Substitutions in a minibinder against an AraC/XylS-type helix-turn-helix protein

The target is an HTH araC/xylS-type domain-containing protein from Puia, and the sequence used may be a single domain of it.

Target sequence: MKRKDAQLIREIREFLDQHLYEDHPIIDICRRFTINREKLQAGFHDQVQSTVHAYIIRQRMEKAARRLLDSDDSIKAIALNSGYKKQRSFNKTFKSIFQLTPAAYRRLHQAREEIRP

The site spans several helices and neighboring loops, mixing nonpolar, polar and charged side chains. The binder is a 66-residue miniprotein that begins without a reliable placement on the target.

Starting binder: QQQQLSAAERRRELFRMISPFEEEYPRNQGDGELGQFLIAVQDKFESEEGYRAAKRMIRRLLRSQQ

This is the structural model for those sequences.
Amino acid sequence: MKRKDAQLIREIREFLDQHLYEDHPIIDICRRFTINREKLQAGFHDQVQSTVHAYIIRQRMEKAARRLLDSDDSIKAIALNSGYKKQRSFNKTFKSIFQLTPAAYRRLHQAREEIRP
Amino acid sequence: QQQQLSAAERRRELFRMISPFEEEYPRNQGDGELGQFLIAVQDKFESEEGYRAAKRMIRRLLRSQQ
């Protein structure tokens, strides 16, 4: 049965990836996938090494990182599109994940790609 | 008294302790301190010192929820 639980966790991850910016209360995930809270949280920890909502936050920050490189959007606009009302909160979360502020991340990776300081 | 939990046991215990805060997310939508807290806590499982610090943070947040 652990193999079937692992499959279900993968399906839940895929669903979250497809619906990244929607609200996902734990009880709604449990109802949709017919899984109890304990199995969901334990399974996500075992398979993903993360809580459900920490996973969502990381995925949102990864998409923000790509947008930093793929657009001229301001940091504030990217923060708002990532679900953050306060840019300061976005910057702190981004830095905790990427070890750089969003501005530094954009600057560093643009220099590597475009031969520009 | 030195029956210390392994890193995996510490991680599982902390995840169990933060599950009530997960029920309040996404009402905070990762915008406030709850989202930052969830990210910060999951890095604390690797050492006994980090684990004890995370448990203190969780207990403090539980009191503030009252």

All structures and effects on binding here are computed rather than measured, and may be mistaken. Each step alters the incumbent, the best design so far, and its substitutions carry forward only if the variant takes over that role.

Step 1. Problem: What does D31Y, in a binder loop, do? Solution: Predicted binding is weaker. A negative charge gives way to an aromatic ring, but neither version is placed reliably enough for contacts to explain the result.

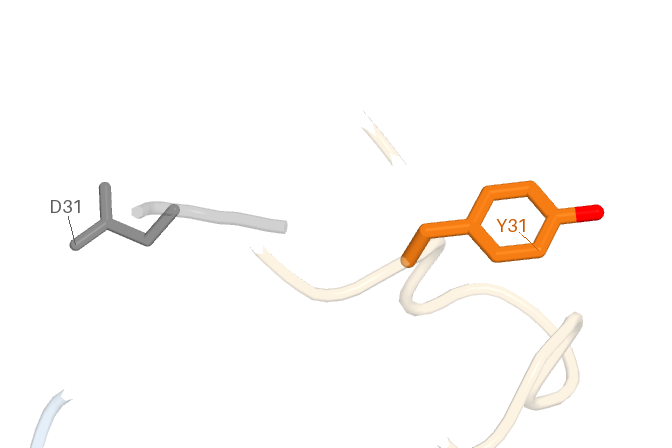
D31Y, with the old binder laid onto the new pose, shows the old side chain in gray and the new in orange; target residues, blue when present, are too distant to draw. The close-ups each come from a single predicted structure, whose polar contacts are dashed; the description keeps to bonds found in a majority of the models.

Step 2. Problem: How do R11L, F15L and E22D in the binder's first helix fare? Solution: The variant is predicted to bind more weakly. Leucines replace a cation and a ring, and an acid shortens. Without a dependable pose, the cause stays open.

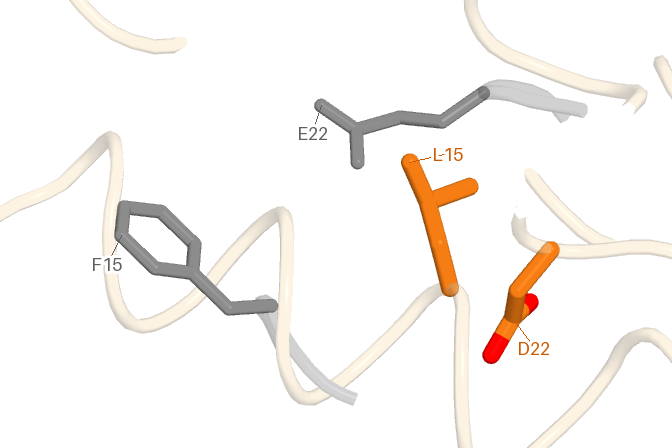
E22D and F15L, with the old binder laid onto the new pose and no target residue in range.

Step 3. Problem: What follows from E22I and Y25L in the first helix, with Q36M in the second? Solution: Together they are expected to reduce affinity. Each removes a polar group, and the binder's placement remains uncertain.

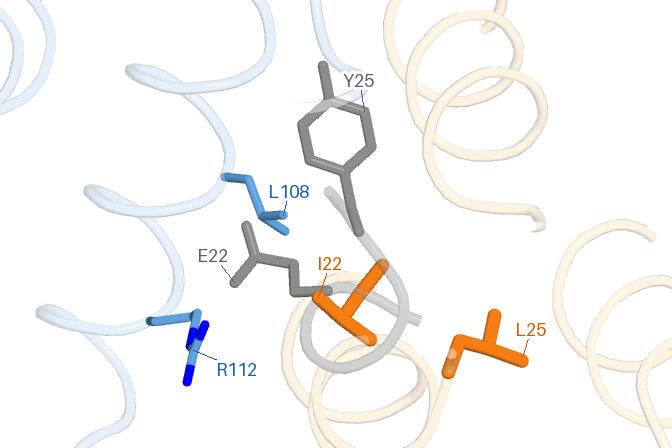
E22I and Y25L with target Leu108 and Arg112, the old binder overlaid on the new pose.

Step 4. Problem: What about R11Y in the first helix, with Q36D and Q42D in the second? Solution: Predicted binding weakens. The binder becomes more negative, but no trustworthy contacts link that to the loss.

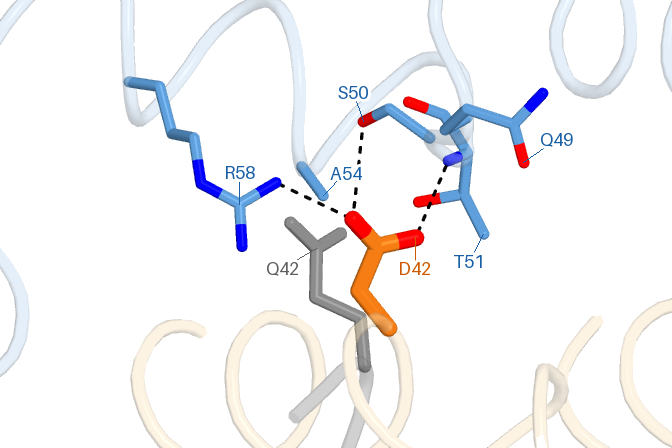
Q42D with target Gln49, Ser50, Thr51, Ala54 and Arg58.

Step 5. Problem: How does the first helix take R11H, F15P and P26I? Solution: This design is predicted to bind more weakly. Proline at 15 may disturb the helix, though its effect is not isolated and the pose is unresolved.

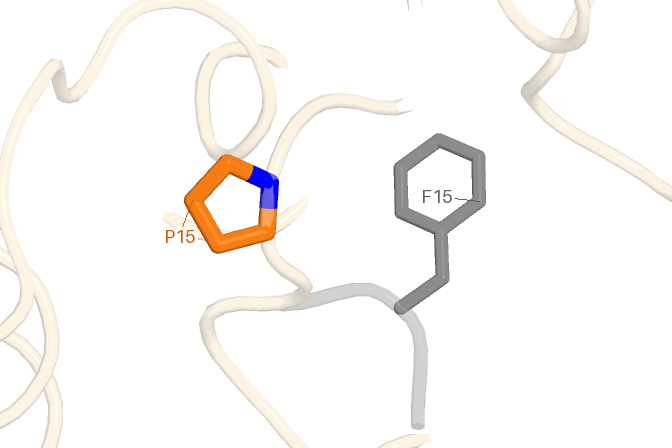
F15P, with the old binder laid onto the new pose and no target residue near enough to draw.

Step 6. Problem: What does E22P do alone? Solution: It is expected to reduce affinity. Losing the carboxylate or straining the first helix could be responsible, but there is no settled pose to consult.

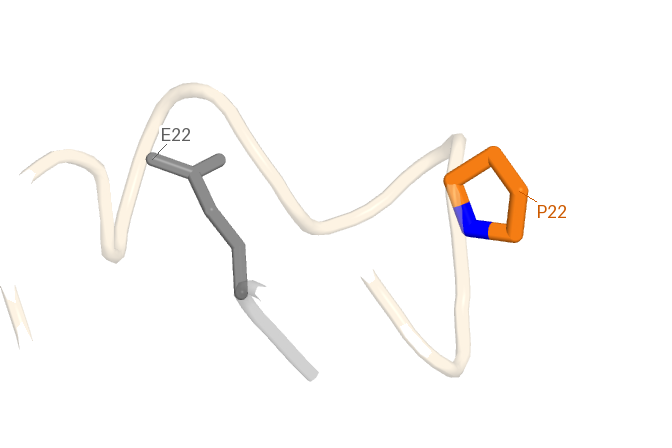
E22P, with the old binder overlaid on the new pose and no target residue nearby.

Step 7. Problem: What is the effect of R11Q? Solution: Predicted binding is about the same, so the incumbent stays. This first-helix charge seems to matter little while the binder lacks a defined placement.

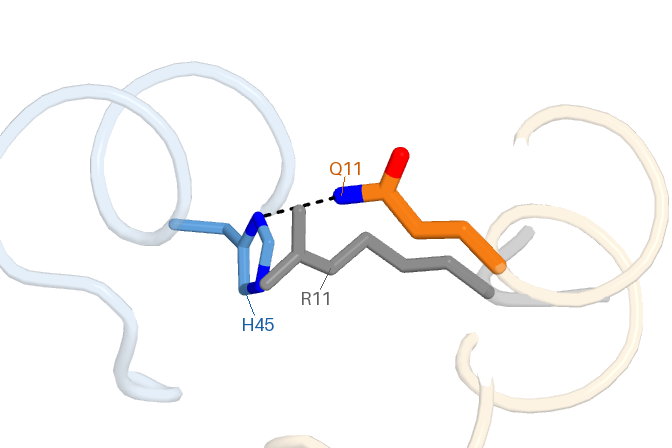
R11Q with target His45, the old binder laid onto the new pose.

Step 8. Problem: How does I18Y in the first helix compare? Solution: Predicted binding is weaker. A branched aliphatic side chain becomes a larger phenol, but both poses are too uncertain to supply a reason.

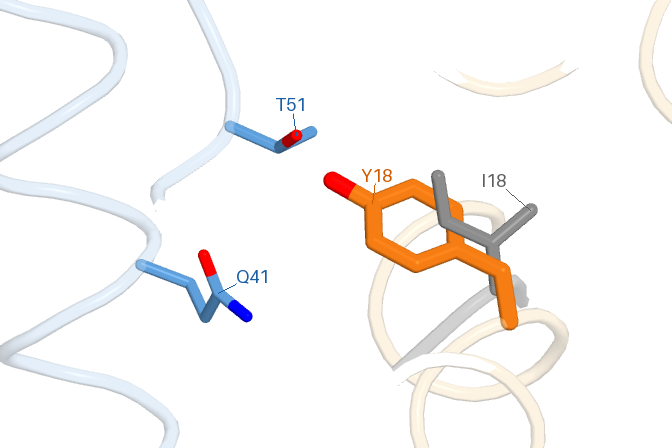
I18Y with target Gln41 and Thr51.

Step 9. Problem: What comes of the charge reversal E22K? Solution: The variant is predicted to bind more weakly, again without a reliable pose. Every replacement of binder Glu22 so far accompanies a loss, which suggests that glutamate is useful here.

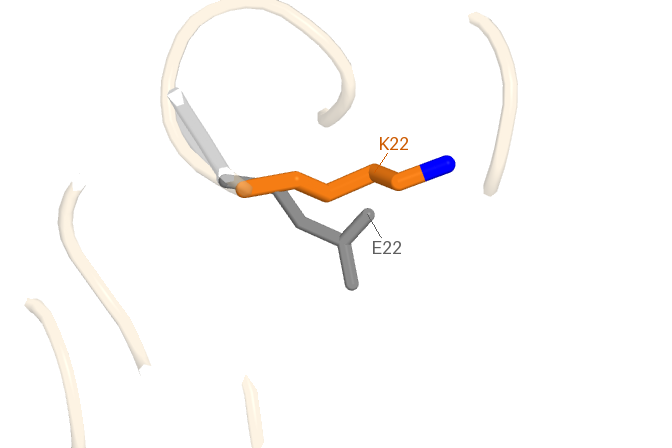
E22K, with the old binder overlaid on the new pose and no target residue within drawing range.

Step 10. Problem: How does F15Y in the first helix compare? Solution: Predicted binding is far stronger, and this variant becomes the incumbent. The binder now has a well-defined pose, in which its Tyr15 rests against target Ala42 and His45 and hydrogen-bonds to His45. Tyrosine adds only a hydroxyl to phenylalanine, so that group plausibly helps fix the binder's position while the ring supplies packing.

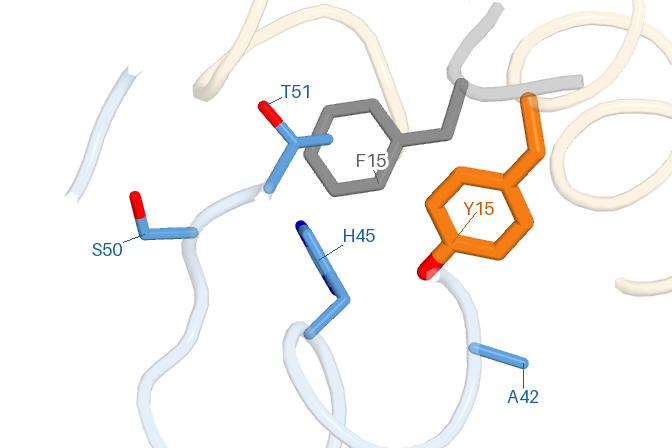
F15Y with target Ala42, His45, Ser50 and Thr51.

Step 11. Problem: What does I39V do in the second helix? Solution: It is expected to reduce affinity and is not kept. Binder Ile39 contacts target Ala54, Ile57, Arg58, Ser96 and Ile97, whereas valine, one carbon smaller, reaches only the isoleucines. Binder Gln29 also exchanges packing against target Tyr84 for a hydrogen bond to target Arg60. Poorer coverage of the partly nonpolar patch probably explains the loss in this setting.

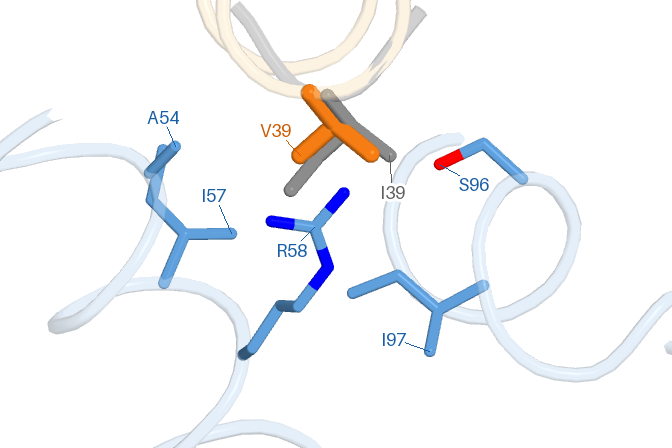
I39V with target Ala54, Ile57, Arg58, Ser96 and Ile97.

Step 12. Problem: What happens with G30Q and D31I in the loop, plus Q42S in the second helix? Solution: Predicted binding is far weaker, and the defined pose is lost. In the incumbent, Gly30 grazes target Lys86 and Ser89, and binder Asp31 forms a salt bridge with that lysine. Binder Gln42 lies against target Ser50, Thr51 and Ala54, hydrogen-bonding to Thr51. Isoleucine cannot keep the salt bridge and serine has less reach, but no single substitution can be blamed.

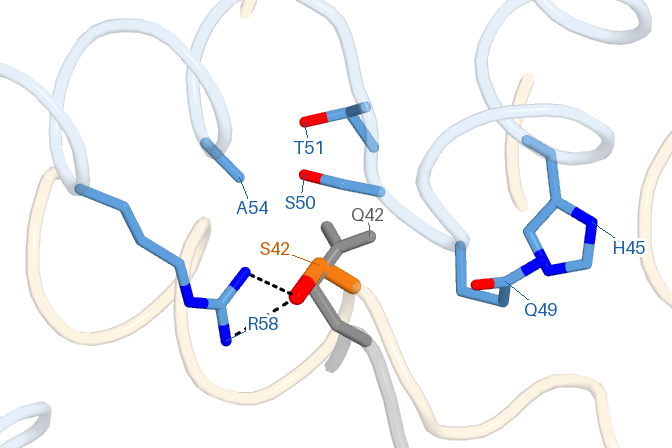
Q42S with target residues including Ser50, Thr51 and Ala54.

Step 13. Problem: What does G30Y do by itself? Solution: The design is predicted to bind far more weakly and no longer has a reliable placement. Binder Gly30 made little contact, so lost packing is an unlikely cause. In this incumbent, the loop may depend on glycine's flexibility or small size.

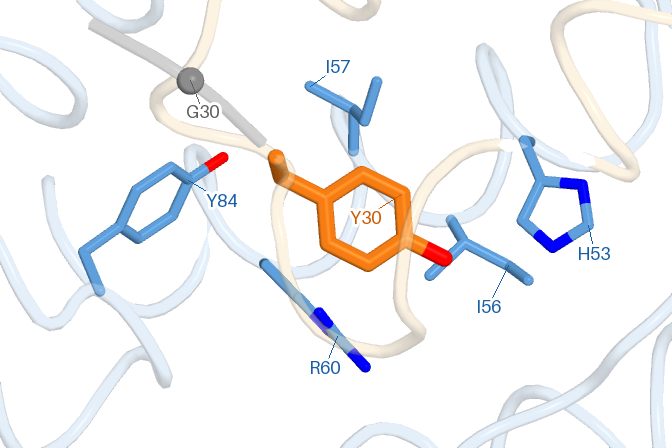
G30Y, with the variant laid onto the earlier pose, and target His53, Ile56, Ile57, Arg60 and Tyr84.

Step 14. Problem: How do E22G and E23K in the first helix combine with G32P in the second? Solution: They are expected to reduce affinity greatly, and the pose becomes uncertain. The incumbent's Glu22 hydrogen-bonds to target Thr51 and His53, its Glu23 pairs with target Arg37, and its Gly32 backbone hydrogen-bonds to target Ser89. Any of the changes could hurt: glycine removes a side chain, lysine could repel arginine, and proline lacks a backbone NH.

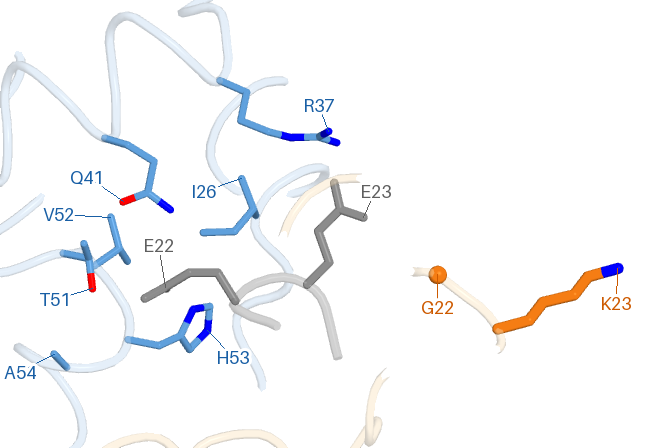
E22G and E23K, with the variant laid onto the earlier pose, and target residues including Arg37, Thr51 and His53.

Step 15. Problem: How does P26E in the first helix combine with I39V and Q42S in the second? Solution: The variant is predicted to bind far more tightly and becomes the incumbent, retaining F15Y. Binder Pro26 only leaned on target His53. Glu26 keeps that contact, adds one with target Pro25, and hydrogen-bonds to target His53 and the backbone of target Ile26.

Binder Val39 covers less than isoleucine did, but still meets target Ile57 and Ile97, and its backbone hydrogen-bonds to target Arg58. Binder Ser42 keeps only packing against target Thr51. Elsewhere, binder Gln29 gains a hydrogen bond to target Asp23, binder Asp43 gains a salt bridge with target Arg58, and binder Tyr15 leaves target Ala42 and His45 and hydrogen-bonds to the backbone of target Gln41. Since I39V was unfavorable alone, the polar contacts of Glu26 are an attractive explanation, but the gain belongs to the combination.

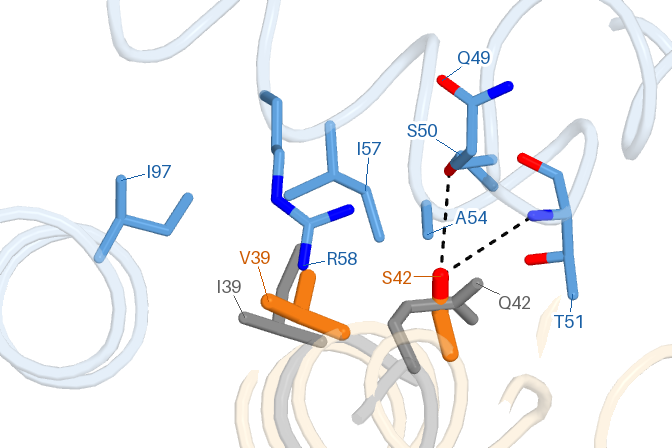
I39V and Q42S with target residues including Thr51, Ile57, Arg58 and Ile97.

Step 16. Problem: What results from S19Y in the first helix, G30Y in the loop and D43G in the second helix? Solution: Predicted binding is weaker, so the incumbent stands. Binder Ser19 and Gly30 only brushed target Arg37 and Tyr84, respectively, while the tyrosines settle against target Arg37 and Asp23. However, D43G removes the salt bridge with target Arg58, and binder Gln29 loses its hydrogen bond to target Asp23. These losses, perhaps with glycine loosening the helix, may outweigh the added packing.

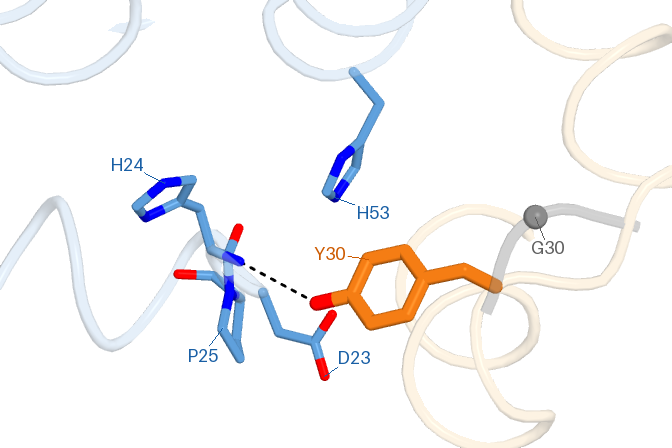
G30Y with target Asp23, His24, Pro25 and His53.

Step 17. Problem: What does A40K do in the second helix? Solution: Predicted binding is essentially unchanged, and the substitution is not kept. Binder Ala40 has no lasting target contact, and lysine only skims target Ser96, suggesting a peripheral position. The hydrogen bond from binder Gln29 to target Asp23 disappears here too, so it may contribute little.

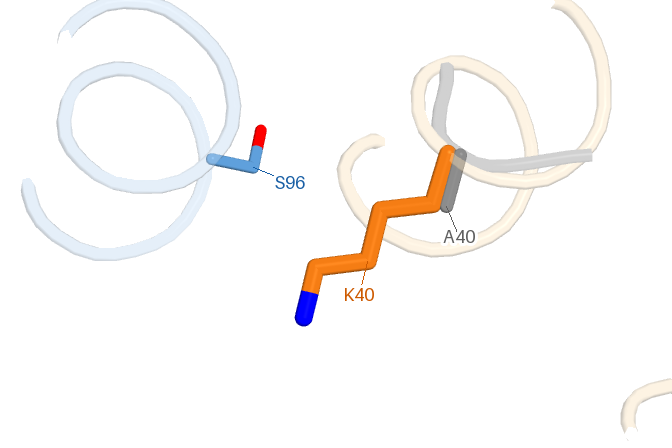
A40K with target Ser96.

The best design overall comes from step 15 and carries F15Y, P26E, I39V and Q42S. Its interface is modelled with confidence, and its predicted binding is far stronger than that of the start.

Final binder: QQQQLSAAERRRELYRMISPFEEEYERNQGDGELGQFLVAVSDKFESEEGYRAAKRMIRRLLRSQQ

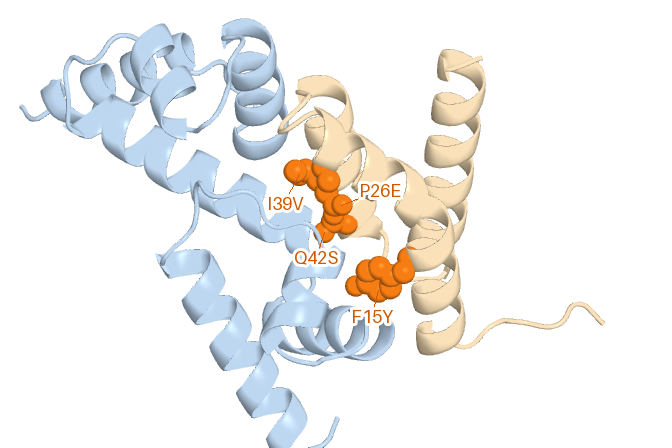
The whole final complex, with the target pale blue, the binder pale orange and the side chains that differ from the start as orange spheres.

On the binder's first helix, the predictions favor side chains that both pack and hydrogen-bond. Tyr15, beside target Gln41 and Thr51, has the clearest support from a single substitution. Binder Glu22, Tyr25 and Glu26 gather around target His53, with Glu26 supported only as part of a combination.

On the second helix, they favor a branched nonpolar residue at 39 against target Ile57 and Ile97, and an acid at 43 facing target Arg58. Valine at 39 and serine at 42 come out ahead only together with Glu26. The modelled interface also places binder Arg11 and Glu46 at target His45, binder Gln36 at target Lys92, and binder Phe45 at target Thr51, though the individual value of these contacts is not established.

The predictions argue against replacing binder Glu22, adding bulk at binder Gly30, or shortening binder Ile39 on its own. More tentatively, since these changes came in groups, they discourage removing the binder's acids at 23 and 43 or putting proline at its helical positions 15 and 32.